Fitting a minibinder to glutamate 5-kinase

A methionine at the very tip of the target's chain marks one end of this binding site. From there a short loop leads into a beta strand, with a helix nearby. The target is glutamate 5-kinase from Bacillaceae, possibly just one domain of it, and the binder is a 74-residue miniprotein.

Target sequence: MKRQRVVVKIGSSSLTDPKGGLCRDKLHGHVEAIAYLKQLGHDVILITSGAVAAGFGPLGYPARPTTISGKQAAAAVGQSLLMQAYSSAFAQFGFTAAQLLLTRSDFYSRERFRNLFATMTTLLEHGAIPIINENGSVSVEELTPSSTVL

Starting binder: MRKVVQEIDISIYDNDGNKIYVGKMTIYDDGEVDMVVYDLDGDVVSEKTADDLKSALKYLLKTFPPFHIVLEFN

Co-folded model of the target and the binder:
Amino acid sequence: MKRQRVVVKIGSSSLTDPKGGLCRDKLHGHVEAIAYLKQLGHDVILITSGAVAAGFGPLGYPARPTTISGKQAAAAVGQSLLMQAYSSAFAQFGFTAAQLLLTRSDFYSRERFRNLFATMTTLLEHGAIPIINENGSVSVEELTPSSTVL
Amino acid sequence: MRKVVQEIDISIYDNDGNKIYVGKMTIYDDGEVDMVVYDLDGDVVSEKTADDLKSALKYLLKTFPPFHIVLEFN
């Protein structure tokens, strides 16, 4: 079987319980599938959502916030909790998760894009799993369909 | 009657960087996975049922040439 590069994109509905909070059982199931791809010898890049879902409860919201500032505050709280959940789950399978914080400026110049690509390549060569947050504030990826994969 | 618990969209990136939708996996509560592959016109060209997600993923990655595959868990 030839080594492939697989991008796994996890939508928020695939990570949430009926109350809209982060569902750790669903997260673990996705990590198990990704770990299987890694065990087959493939490279995996993970694009995830769920920061708002992970963060609104600890911030004291009874449900997902409806305002922009509420969502951004919940995402700020939830981002670290979400990455902790992924890192802990991947570690159970012997894999290292690596958070990549992408901004719109990373795609504006050939130099910045080249550096991002080199960083991604280095992580994959060391057997790590790069994790990119699907953040609404960095929605440029939806307008440039190939940039996140390359 | 089986209940759908997860759907996974399958896309690839061509040499020009265009994202092309090529299929779907549907996971049921009994663990079985239905796979469907489409052509460029959207017509079904292959269907398969796997016993579980691991079997479906193994088949999928054997079926497609080495290139960028995108799995979207919805």

In the starting model, the binder's last strand paired with the target's strand from R5 to K9, while the binder's helix lay against target M1, Y36, L37 and H42. Every structure and outcome here was computed, with changes in binding judged from a model's assessment of the interface and never measured. At each step, a script made two substitutions in the template, the best binder so far.

Step 1. D14N/K54N removed two charges from the binder. D14, on its first strand, had no steady target contact, while K54, on its helix, lay against target Y36. The pair was predicted to be beneficial and became the template. N54 still touched Y36, and N14 stayed out of contact. Binder V70 gained packing on target K9, but the contacts offered no clear explanation for the improvement.

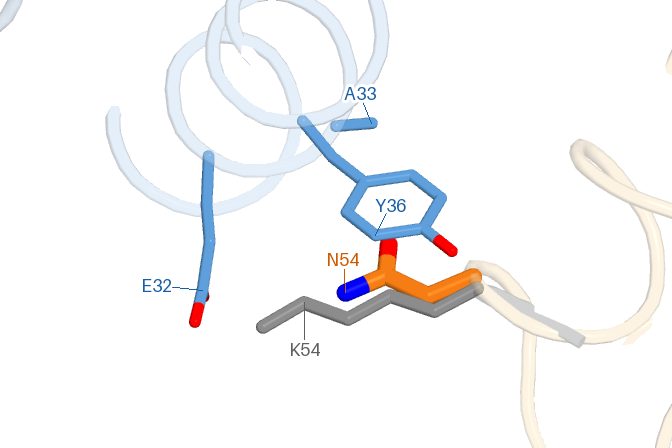
K54N beside target E32, A33 and Y36, with the old side chain in gray, the new one in orange and target residues in blue. Dashes in these pictures mark polar contacts in a single prediction; the discussion ignores those that don't recur across predictions.

Step 2. K58Y/V70I changed a helix lysine that touched target M1 and a last-strand valine that touched target V7 and K9. The predicted effect was positive, and both were carried forward. Y58 reached L40 as well as M1, while I70 kept V7 and traded K9 for V140. Binder E72 also formed a salt bridge with target K9. Covering more nonpolar surface probably helped, though neither substitution could be credited alone.

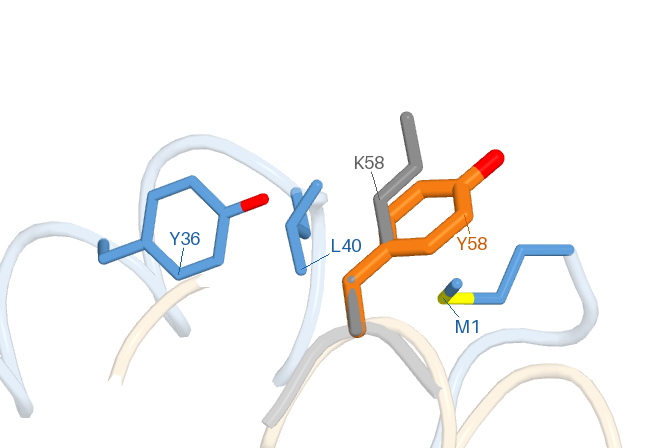
K58Y with target M1, Y36 and L40.

Step 3. P66G/F67Y altered the loop before the binder's last strand. P66 had rested on target K2 and Q4, and the backbone of F67 hydrogen-bonded to Q4. By the model, this variant was more likely to bind, so it became the template. G66 only grazed its neighbors, Y67 kept the bond, and binder F64 gained a backbone bond to Q4 as L61 lost one. Replacing rigid proline with flexible glycine may have let the loop settle better.

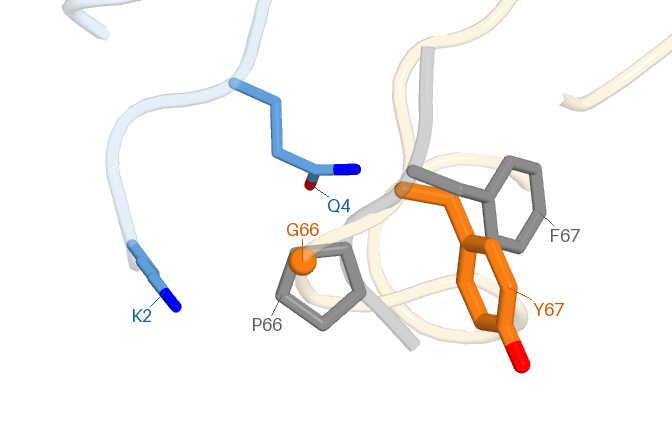
P66G/F67Y next to target K2 and Q4.

Step 4. F64L/E72D involved a loop residue whose backbone bonded to target Q4 and a strand residue lying against target K9. The pair was predicted to be neutral, and the template stayed. L64 preserved the bond, which needs no particular side chain. D72 still touched K9 but sat near the like charge of target E141, at no evident net cost.

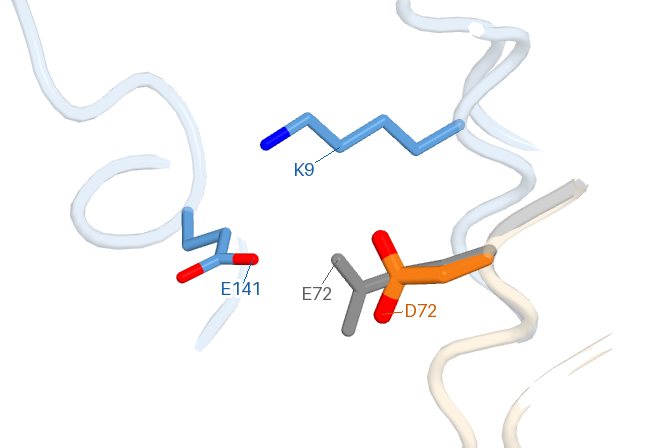
E72D with target K9 and E141.

Step 5. Y58W/Y67H exchanged two tyrosines, the first in contact with target M1 and L40, the second bonded through its backbone to Q4. Predicted binding hardly moved, and neither was kept. W58 touched only M1, and H67 retained the bond. The L40 contact was apparently dispensable here.

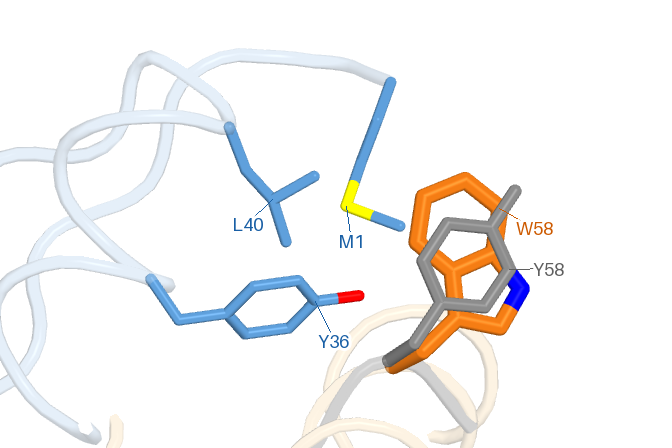
Y58W near target M1, Y36 and L40.

Step 6. Y58M/L61A changed two neighbors on the binder's helix. Y58 had covered target M1 and L40, while L61 nestled among M1, L37 and H42. The model judged this variant far less likely to bind, and it was dropped. M58 retained only M1, and A61 scarcely reached M1 and Q4. Since step 5 had tolerated losing L40, the space left by shrinking leucine to alanine was the likelier cause.

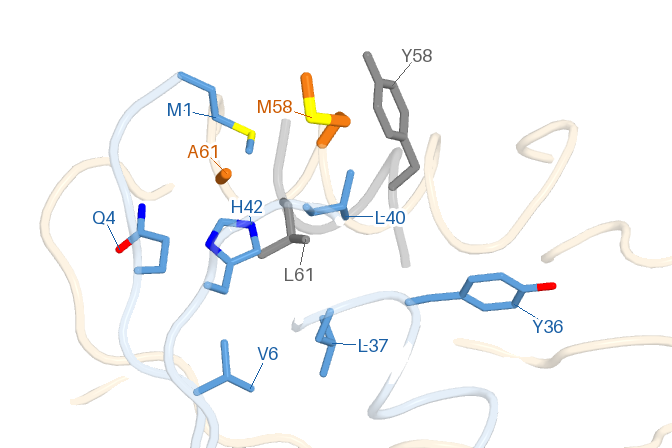
Y58M/L61A among target M1, Q4, V6, Y36, L37, L40 and H42.

Step 7. G66E/F73D introduced two acids. G66 had brushed target K2 and Q4. F73, on the last strand, packed against target V8, I10 and H30, with backbone bonds to K9, G11 and S14. The predicted effect was negative, so the template stood. E66 barely reached K2. D73 kept the backbone bonds and added hydrogen bonds to S14 and H30, but lost the ring's packing. Those polar contacts probably could not repay the loss of nonpolar burial, although E66 may have contributed.

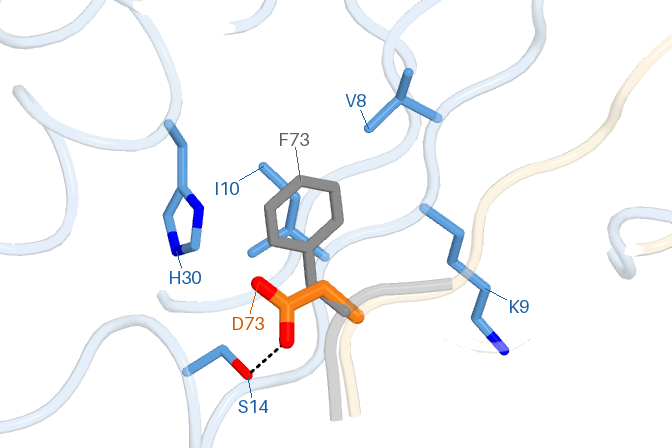
F73D with target V8, K9, I10, S14 and H30.

Step 8. Y58F/E72L removed the hydroxyl from the ring touching target M1 and L40, and the charge from the residue touching target K9. The model saw little difference, and the template was retained. F58 contacted M1, Y36 and L40, while L72 still lay against K9. Neither the hydroxyl nor the acid appeared essential.

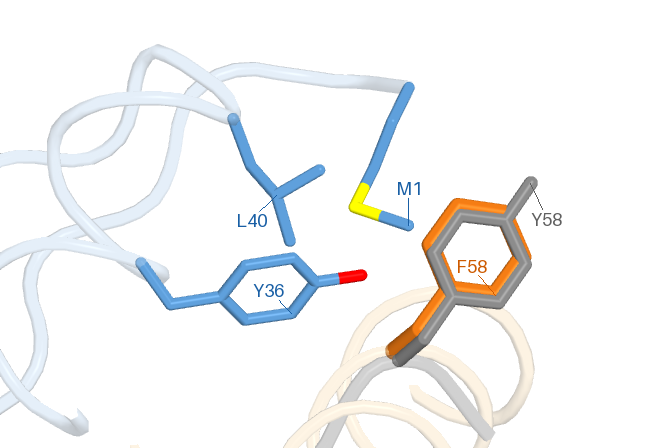
Y58F alongside target M1, Y36 and L40.

Step 9. L61I/E72S reshaped the leucine among target M1, L37 and H42 and shortened the glutamate beside target K9. This combination was predicted to be neutral and was not adopted. I61 held on to M1 and H42 but lost L37, and S72 made only glancing contact with K9. A nonpolar side chain of leucine's size seemed sufficient at 61.

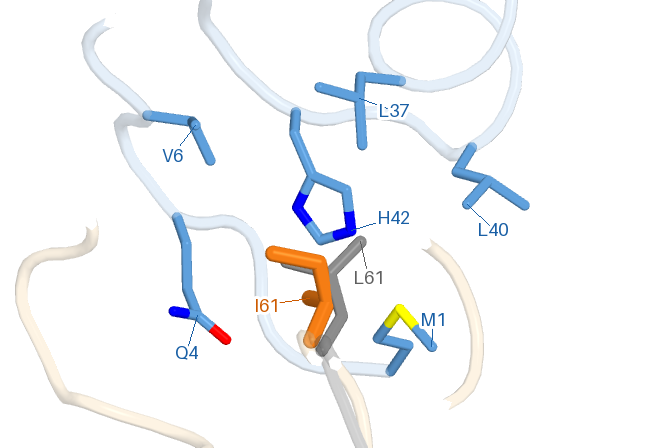
L61I among target M1, Q4, V6, L37, L40 and H42.

Step 10. L57E/L71N made two leucines polar. L57, on the helix, had touched target Y36 and L37. L71, on the last strand, packed on target V6 and made backbone bonds with V7 and K9. The pair was predicted to be deleterious and was discarded. E57 kept only L37, while N71 kept its backbone bonds but lost V6. Binder I69 also lost its pairing with target R5. Placing polar groups against greasy surface was the likely cost, at either position or both.

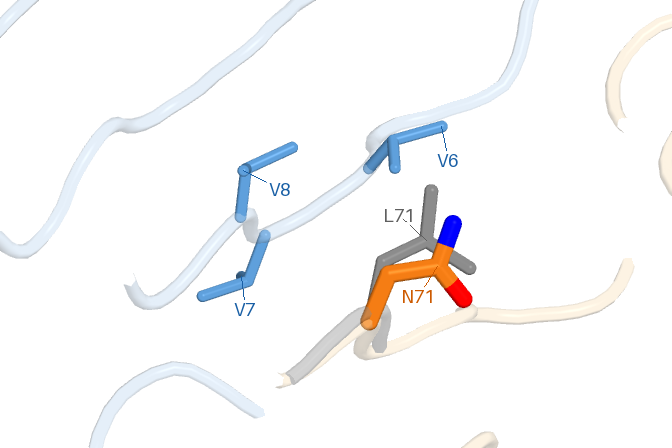
L71N opposite target V6, V7 and V8.

Step 11. Q6D/L53W replaced a first-strand glutamine that hydrogen-bonded to target S14 and a helix leucine that just reached target A33. The predicted effect was strongly negative, leaving the template in place. D6 had no steady contact, W53 pressed against A33, and binder F73 lost its backbone bond to S14. The Q6 bond had also vanished in steps 8 and 9 without a net penalty, so the new charge or the tryptophan's bulk seemed a better explanation.

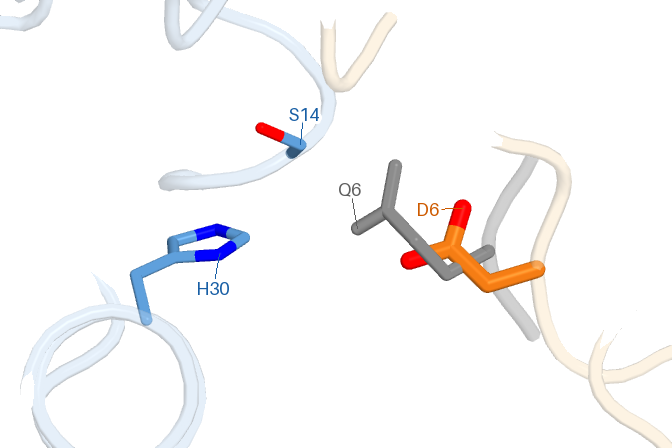
Q6D near target S14 and H30.

Step 12. K19V/L61Y changed a second-strand lysine, salt-bridged to target E141, and the leucine against target M1, L37 and H42. The result was much less likely to bind, by the model, and was set aside. V19 made no steady contact. Y61 kept the leucine's partners and added target Q4 and V6, while binder K62 and H68 lost their contacts. The larger ring may have crowded the site, but its effect could not be separated from the missing salt bridge.

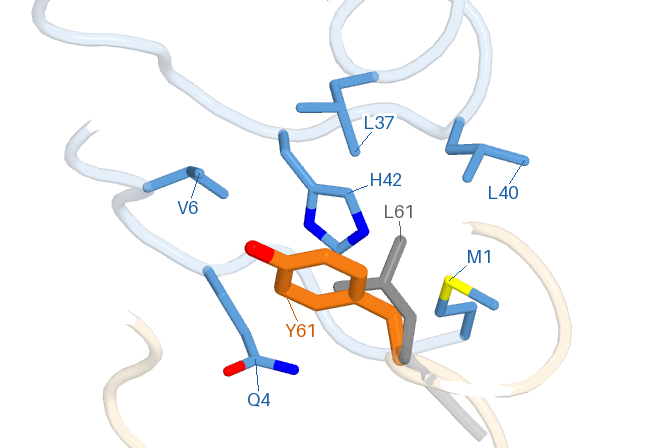
L61Y among target M1, Q4, V6, L37, L40 and H42.

Step 13. Y67S/L71I changed the loop tyrosine bonded to target Q4 and the strand leucine resting on target V6. The predicted effect was negligible, so the template carried on. S67 kept the backbone bond without needing a ring. I71 preserved both the V6 contact and the strand pairing, as might be expected of a similarly nonpolar residue.

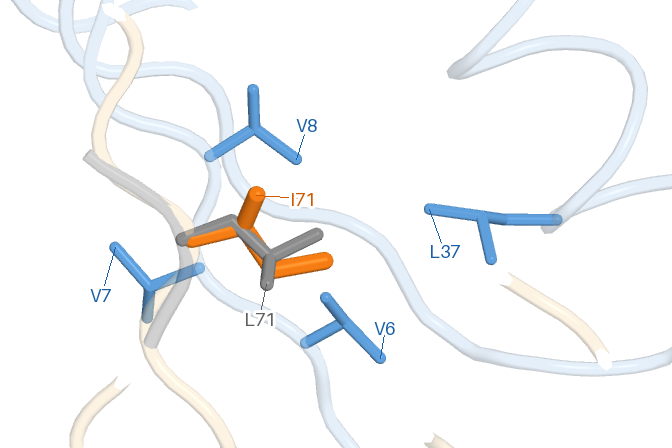
L71I with target V6, V7, V8 and L37.

Step 14. K62Q/L71F swapped a helix lysine touching target M1 and, again, the leucine on target V6. By the model, binding was about as likely as before, and neither was retained. Q62 still touched M1, and F71 kept V6 and the backbone bonds. Position 71 seemed to care more about being nonpolar than about exact shape.

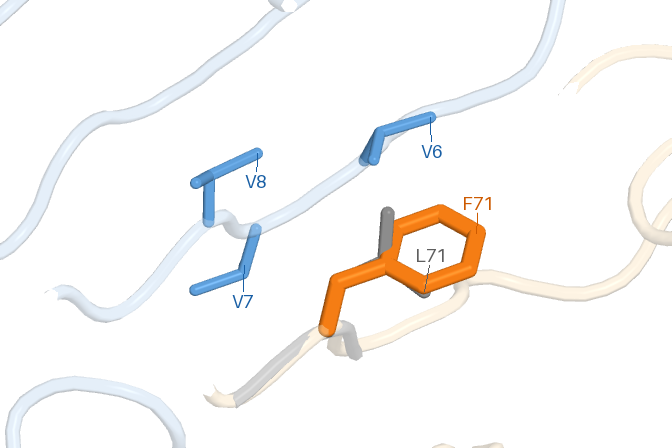
F71 replacing L71 (L71F) opposite target V6, V7 and V8.

Step 15. Y58W/E72D revisited the tyrosine on target M1 and L40 and the glutamate on target K9. The pair was predicted to be neutral, with no change of template. This time W58 reached M1, Y36 and L40, and D72 formed a salt bridge with K9. The extra contacts brought no evident gain, consistent with both positions being permissive.

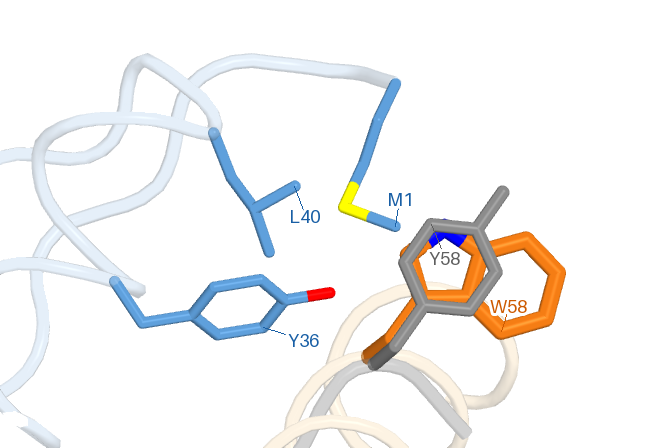
Y58W against target M1, Y36 and L40.

Step 16. K19R/Y58F made conservative changes to the lysine paired with target E141 and the tyrosine on target M1 and L40. Predicted binding was essentially unchanged, and the template remained. R19 kept the salt bridge and F58 kept both contacts, so each appeared to do its predecessor's job.

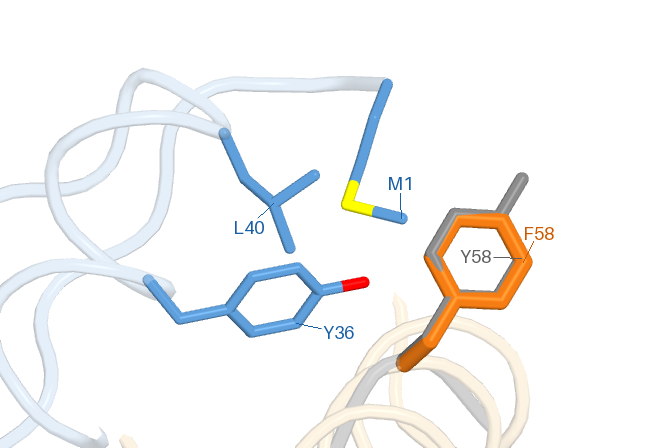
Y58F beside target M1, Y36 and L40.

The best design overall was the template from step 3, carrying D14N/K54N/K58Y/P66G/F67Y/V70I. It was predicted to be far more likely to bind than the starting design, and its interface was modelled with confidence.

Final binder: MRKVVQEIDISIYNNDGNKIYVGKMTIYDDGEVDMVVYDLDGDVVSEKTADDLNSALYYLLKTFPGYHIILEFN

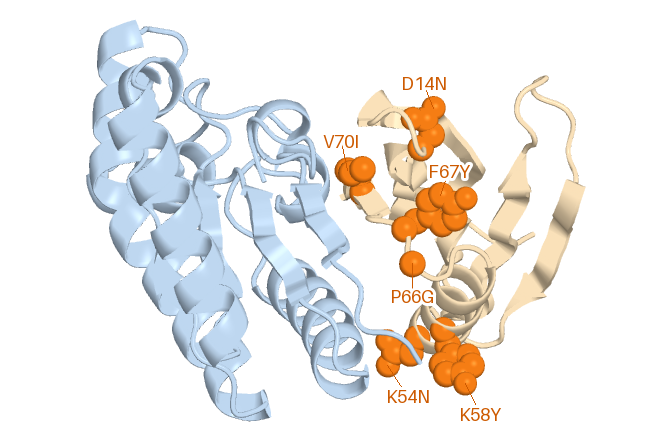
The final complex, with the target in pale blue, the binder in pale orange and side chains that differ from the start as orange spheres.

The predictions favored a binder that paired with the target's strand through the backbones of positions 69, 71 and 73, backed by nonpolar side chains. That meant phenylalanine at 73 against target V8, I10 and H30, leucine, isoleucine or phenylalanine at 71 against V6, and isoleucine at 70 against V7 and V140. On the binder's helix, they favored leucine at 57, an aromatic ring at 58 over target M1, and leucine or isoleucine at 61 beside M1 and H42. Lysine or arginine at 19 suited target E141. Binder position 72 accepted varied side chains, as did 67, which held target Q4 through its backbone.

Because substitutions came in pairs, the warnings are inferences. The predictions argued against polar residues at binder positions 57, 71 and 73, and against making 61 much smaller or larger. Aspartate at 6, valine at 19, tryptophan at 53 and glutamate at 66 also appeared only in variants predicted to bind less well.